Scientist: How does a binder grip a surface where acidic and basic side chains sit beside a greasy methionine and a tyrosine ring? That is the problem at this site on the EVE domain-containing protein from Natranaerobius thermophilus.

The target sequence is: MYYIFIVNDYMLGDQVIPGKEIVDKLLNNNIWLFHSGTPNLKKIKPKDEAIIYIAGKGNRFFYANIIVEDQIKEYSLNMDIDDKFLDMFYLSCPIQVINIWSKPVYIHDIKEKLNFITDKKNYGLFFRQSTKIINKEDYHKIIEQGNNQN

The starting nanobody is: QVQLVESGGGSVQAGGSLRLSCAASGTTSDLFMVGWFRQAPGKEREGVAALIKPRGSAYYADSVKGRFTVSLDNAKNTVYLQMNSLKPEDTALYYCAAARRPSPDFLSPSSYDYWGQGTQVTVSA

The predicted pose of the binder on its target:
């Protein structure tokens, strides 16, 4: 299956962990994190592919793609990130990082080509989940754009 | 379907200690967190301590840090609140609460779905 994994800034009381910082730490550790309410937890399997989207004001771009290497489980993890975040996102799987695009694919540059975005003006409605299933055609359009830009 | 029963409350002199117990029964294996709350007469219910089960992390209200310790005995499905160096201000009805869904507001009553009936703690000057 093909997914978009969506990351926003994470609010922890009076502090904010920027979404890009979260993603960079996950990719550097070859791991992805989930909480128990994450959609599609039971559907995500080894060899599934995902594109990483960094949401929120000042971001809104496709940044990387990965392959899921093993099933999602509870893992005991220590990472250089706040303990409250790790307490919330206590499910994980190993990943293989395929591409990281130094010139990311901004949503505005590609949204007209994407079938899953049926309302181009209000495209943000399609990125409100932390995981989203997409079809192979849309997945490859994003990959092609990212690879062509880099 | 989680039932929570608190015990261990009572009266103690200032500087003393008590250990509260929260026995959980029913479908407890997927509980995410257990919290201790308290309510003094005329005050709102406030968070005291929370234990986050997946990693065993504990969080405390500033007013009790260093004096109270939350712990879990998985074999007995029981969460404990060890209360040391008790003060008259700790006098309250103490509640155990549990939740299945993660919430970052670990010490907020609104984050919890299951509640015990409470156990009274009275600290004399």

Colleague: Every structure and outcome here is a computed prediction, with no binding measurements behind it. Numbering runs sequentially along each chain, without an antibody scheme. At the start, the binder's CDR2 surrounds target D87: I52 rests against it, R55 forms salt bridges with it and target D83, and S57 and Y59 supply hydrogen bonds. The binder's F32, P102, P104 and F106 gather around target M88.

Scientist: What does the replacement F106Y do in the binder's CDR3?

Colleague: Predicted binding is weaker. F106 lies against target K84 and M88, and the tyrosine variant has no reliable placement. The added hydroxyl may be awkward to accommodate against their nonpolar portions.

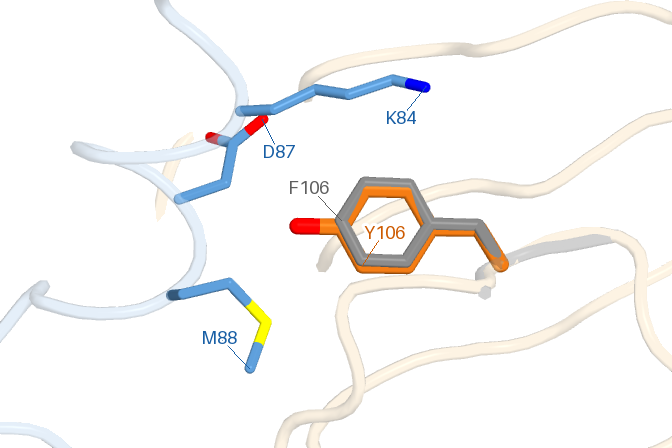
F106Y is overlaid on the parent pose near target K84, D87 and M88, with the old side chain gray, the new one orange and target residues blue. The close-ups each come from a single predicted structure, whose polar contacts are dashed; the discussion ignores those that don't recur across predictions.

Scientist: And P54E in CDR2 together with F106S?

Colleague: That variant is predicted to bind far more weakly. The binder's P54 normally meets target Y90, so both replacements put polar groups where nonpolar rings make contact. The new pose is uncertain, and neither can take the blame alone.

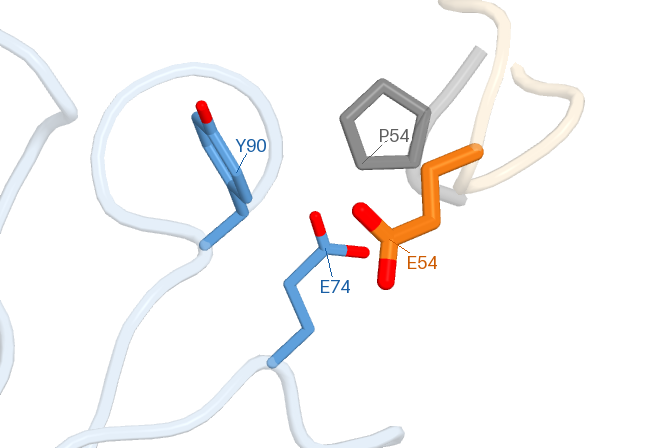
P54E is overlaid on the parent pose beside target E74 and Y90.

Scientist: What about S57K in CDR2?

Colleague: Modelled binding is much weaker. The serine hydrogen-bonds to target D87, whereas the lysine variant finds no dependable pose. A positive charge might seem suited to an aspartate, but lysine is probably too long for this spot.

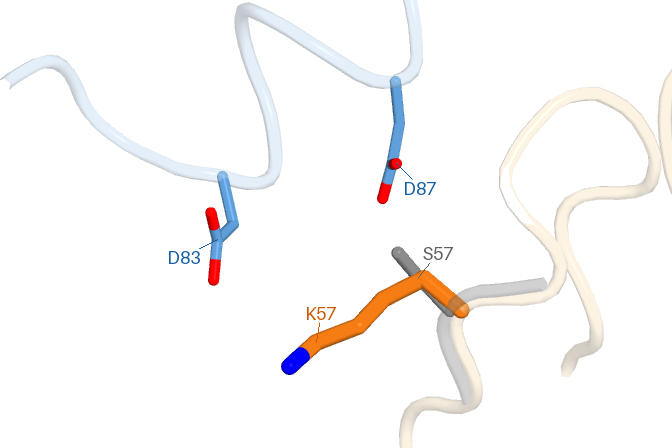
S57K is shown with target D83 and D87.

Scientist: How do R101H and S103N fare in CDR3?

Colleague: They make predicted binding stronger, and this variant becomes the parent sequence, the base for further replacements. Binder position 101 has no persistent contact before or after, and 103 only grazes target M88 either way. Elsewhere, binder Y59 gains a hydrogen bond to the backbone of target K84. The effect may be indirect, since the replaced residues' own contacts don't explain it.

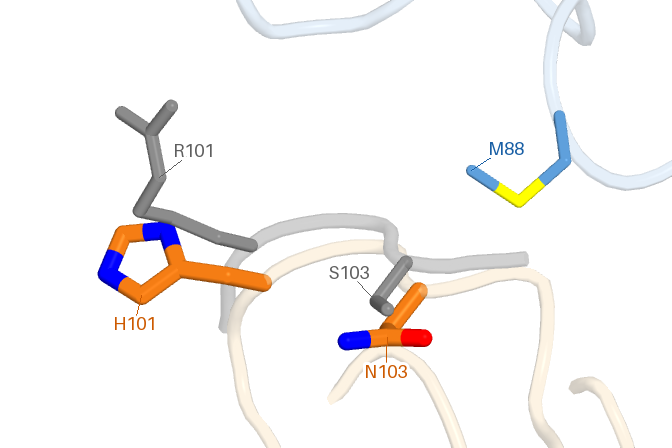
S103N and R101H appear with target M88.

Scientist: What happens with P104L in the same loop?

Colleague: Binding is computed to be far weaker than for the parent sequence. The proline sits against target M88, and this variant cannot be placed with confidence. Removing proline frees the backbone and might unsettle the loop in this particular sequence, but the contacts establish no cause.

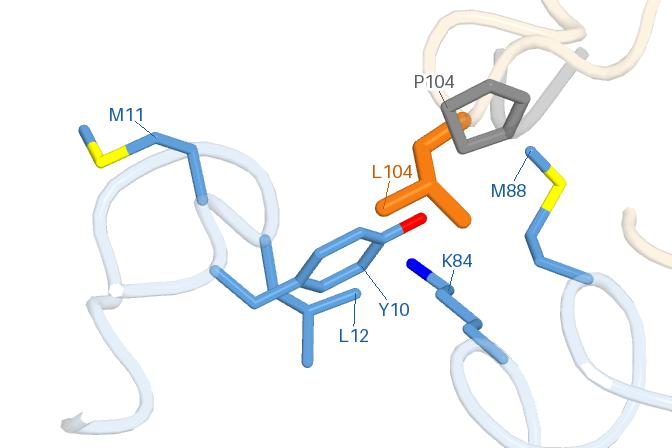
P104L is shown among target Y10, M11, L12, K84 and M88.

Scientist: Suppose F32N in CDR1 is paired with F106Y?

Colleague: The prediction is weaker binding. Binder position 32 trades packing against target M88 and Y90 for a hydrogen bond to Y90, while binder Y106 merely brushes target K84. Binder H101 picks up contacts with target H35 and S36, but binder R55 and Y59 lose hydrogen bonds to the target backbone. The losses apparently outweigh the gains.

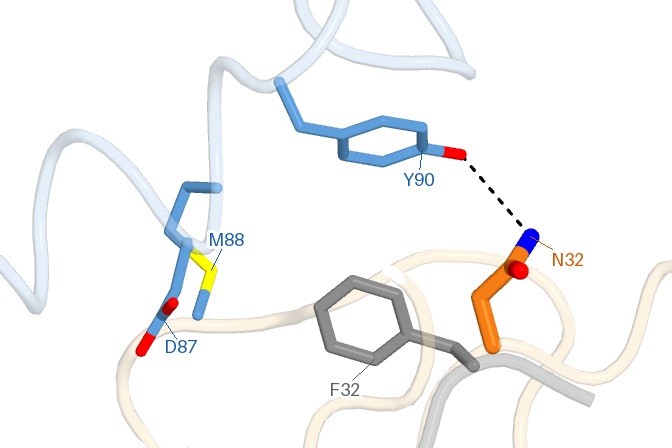
F32N appears beside target D87, M88 and Y90.

Scientist: What comes of I52Y with Y59P?

Colleague: Much weaker predicted binding, and no trustworthy pose. Both original residues contact target D87, and Y59 also holds target K84. Tyrosine could crowd position 52, while proline at 59 removes an aromatic ring and a hydroxyl and may distort the backbone.

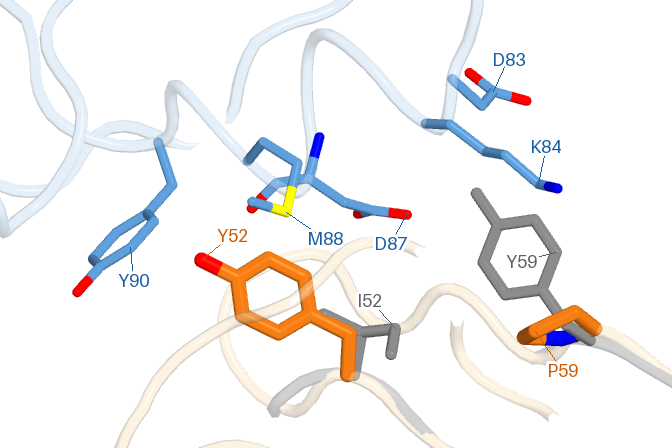
I52Y and Y59P are overlaid on the parent pose near target K84, D87 and M88.

Scientist: And F32H alone?

Colleague: Predicted binding is stronger, so H32 joins the parent sequence. Histidine keeps a ring against target Y90, gives up M88, and gains packing and a hydrogen bond with target E74. A polar ring plausibly suits this border between an aromatic residue and an acid. Binder H101 also engages target S36, and binder P102 reaches Y90. Some contacts lapse, including binder F106 with M88 and binder Y59's bond to the target backbone.

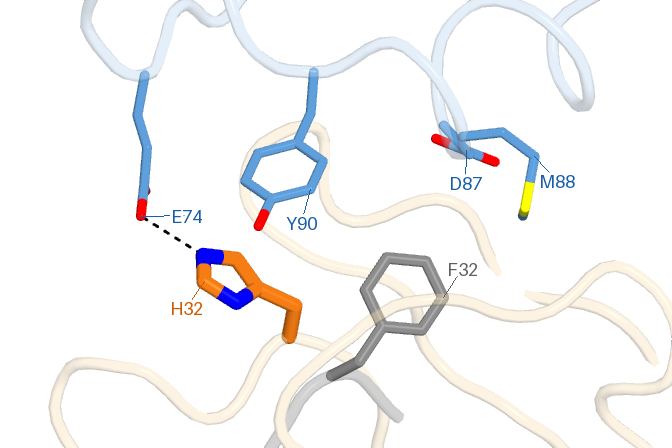
F32H is shown with target E74, D87, M88 and Y90.

Scientist: How about H32S plus F106D?

Colleague: The pair leaves modelled binding far weaker, with the pose unresolved. Serine is probably too small to span target E74 and Y90 as histidine does. Aspartate could in principle pair with target K84, but it removes the ring resting there and brings negative charge toward an acidic helix.

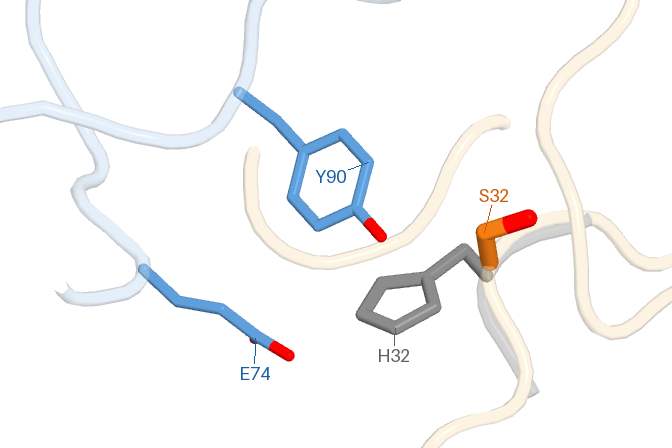
H32S is overlaid on the parent pose beside target E74 and Y90.

Scientist: What does P104L do when combined with S111K?

Colleague: This variant is predicted to bind more strongly, and both replacements enter the parent sequence. Where proline touches only target M88, leucine also reaches Y10 and L12 on a target strand, plausibly burying more nonpolar surface. Binder position 111, also in CDR3, makes no lasting contact as either residue. The earlier P104L variant has neither H32 nor K111, so leucine's effect seems to depend on one or both.

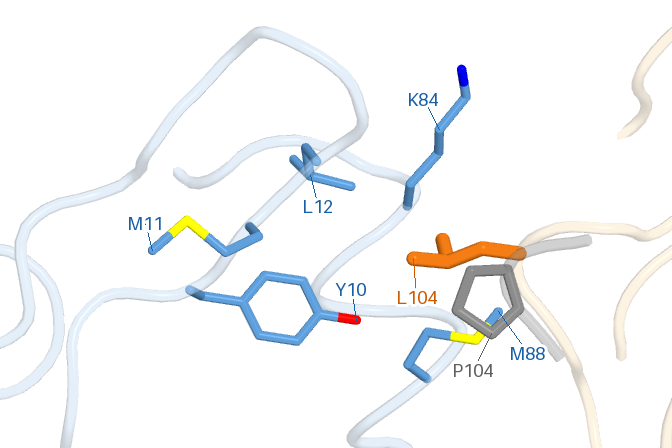
P104L appears with target Y10, M11, L12, K84 and M88.

Scientist: What follows from I52H with S57K in CDR2?

Colleague: Expected binding is far weaker. In the parent sequence, I52 rests against target D87 and S57 hydrogen-bonds to it, but the variant has no settled placement. Both new side chains could pair with an acid in principle, yet they may not fit around this one. S57K is unfavorable alone in the starting design, so histidine's share is unclear.

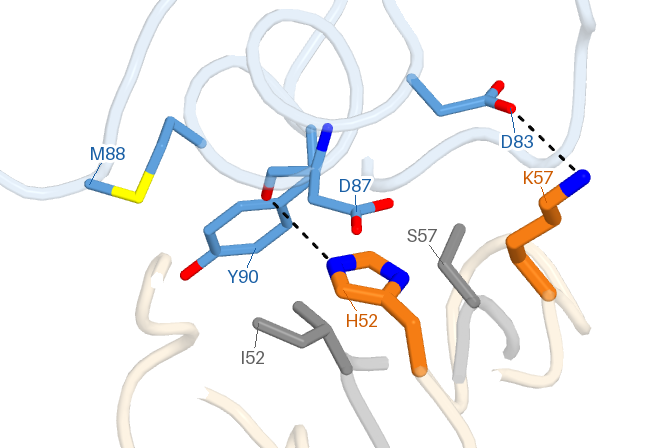
I52H and S57K are shown with target D83, D87, M88 and Y90.

Scientist: And L104P together with F106Y?

Colleague: Computed binding becomes much weaker. Proline retains target M88 but loses Y10 and L12. Tyrosine still leans on target K84, and binder Y59 adds packing with target D87. The lost strand contacts are a likely cause, although F106Y is unfavorable by itself in the starting design and may contribute.

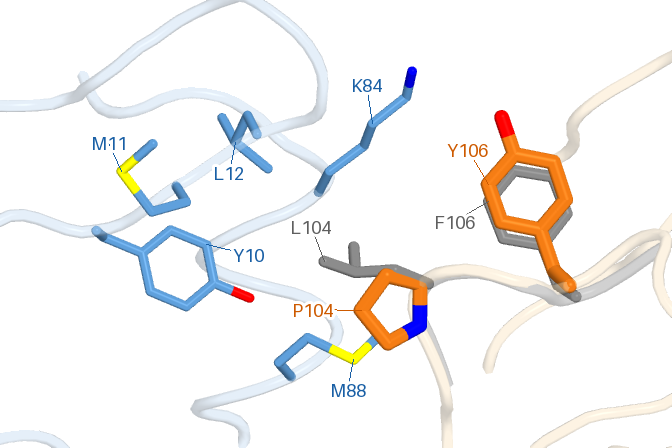
L104P and F106Y appear with target Y10, M11, L12, K84 and M88.

Scientist: How does the variant with R55G and S57N do?

Colleague: Its predicted binding is far weaker. The binder's R55 forms salt bridges with target D83 and D87, hydrogen-bonds to N78 and lies against S76 and L86. Glycine has no side chain to do any of that, and asparagine may not reproduce serine's bond to D87. Without a reliable pose, both explanations remain inferences.

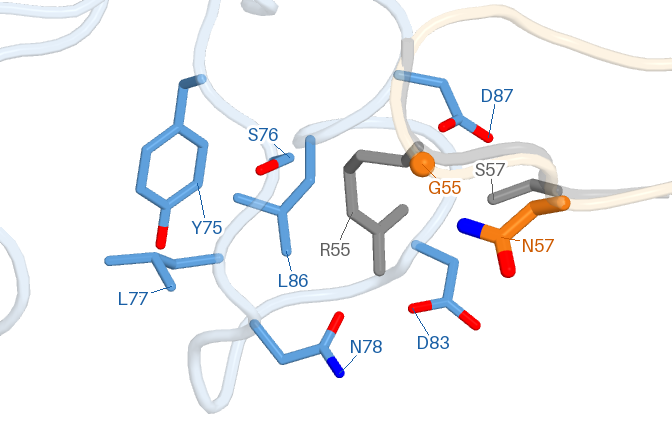
R55G and S57N are overlaid on the parent pose near target S76, N78, D83, L86 and D87.

Scientist: What about R100K in CDR3?

Colleague: Predicted binding is essentially unchanged, and the parent sequence keeps R100. Neither side chain stays in contact with the target, and both carry a positive charge, which probably explains the indifference.

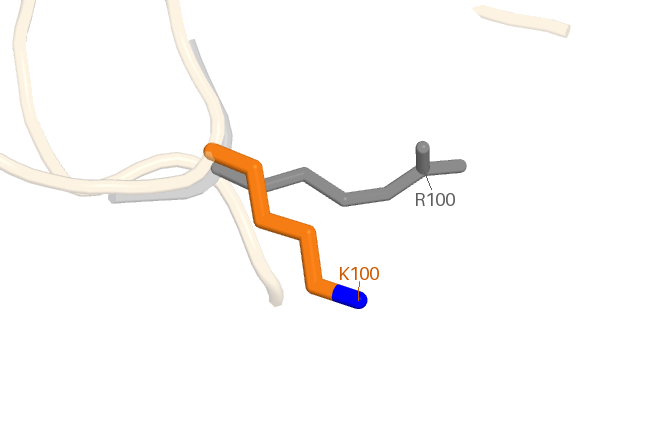
R100K is shown with no target residue near enough to be drawn.

Scientist: And I52H combined with P54I?

Colleague: Much weaker binding is predicted. The binder's I52 and P54 sit against target D87 and Y90 respectively, while the variant's placement is uncertain. Isoleucine keeps position 54 nonpolar but gives up proline's rigidity, and histidine puts a polar ring in place of a branched chain. Either could disturb the shape of CDR2.

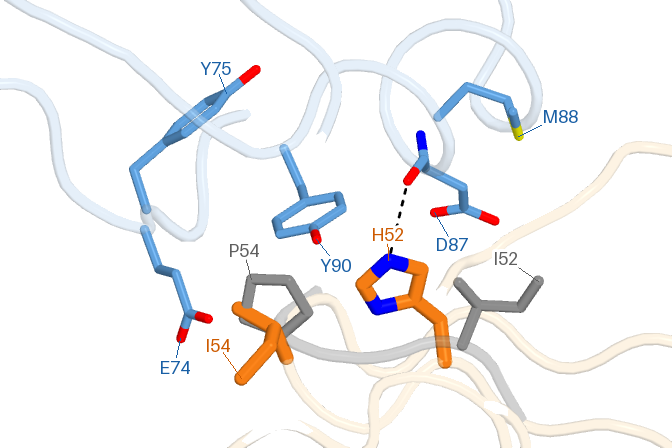
P54I and I52H appear with target E74, Y75, D87, M88 and Y90.

Scientist: Which design comes out best overall?

Colleague: The one carrying F32H, R101H, S103N, P104L and S111K. Its predicted binding is far stronger than the starting nanobody's, and its interface is modelled with confidence.

Its sequence is: QVQLVESGGGSVQAGGSLRLSCAASGTTSDLHMVGWFRQAPGKEREGVAALIKPRGSAYYADSVKGRFTVSLDNAKNTVYLQMNSLKPEDTALYYCAAARHPNLDFLSPSKYDYWGQGTQVTVSA

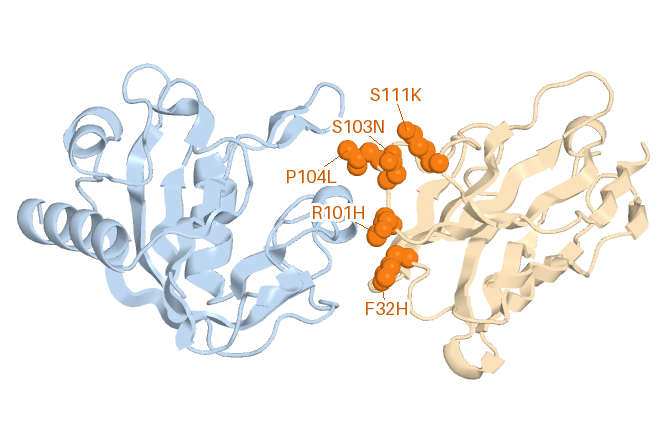
The whole final complex is shown with the target pale blue, the binder pale orange and the side chains that differ from the start as orange spheres.

Scientist: So what does this target want from a binder?

Colleague: The predictions favor a CDR2 that closes around target D87, with a branched nonpolar I52, a long positive R55 that also reaches target D83, a small hydrogen-bonding S57 and an aromatic Y59 that also covers target K84. Binder P54 and P102 lie against target Y90, and a polar ring at binder position 32 links Y90 with target E74. In CDR3, they favor phenylalanine at 106 against target K84 and, with H32 and K111 present, leucine at 104 across target Y10, L12 and M88. Binder H101 adds a hydrogen bond to target S36.

They disfavor lysine at binder position 57 and tyrosine at 106. Variants with rings at 52, small polar residues at 32 or 106, or replacements of P54, R55 or Y59 are also predicted to bind more weakly, though those changes appear only in pairs, so their separate costs are unknown.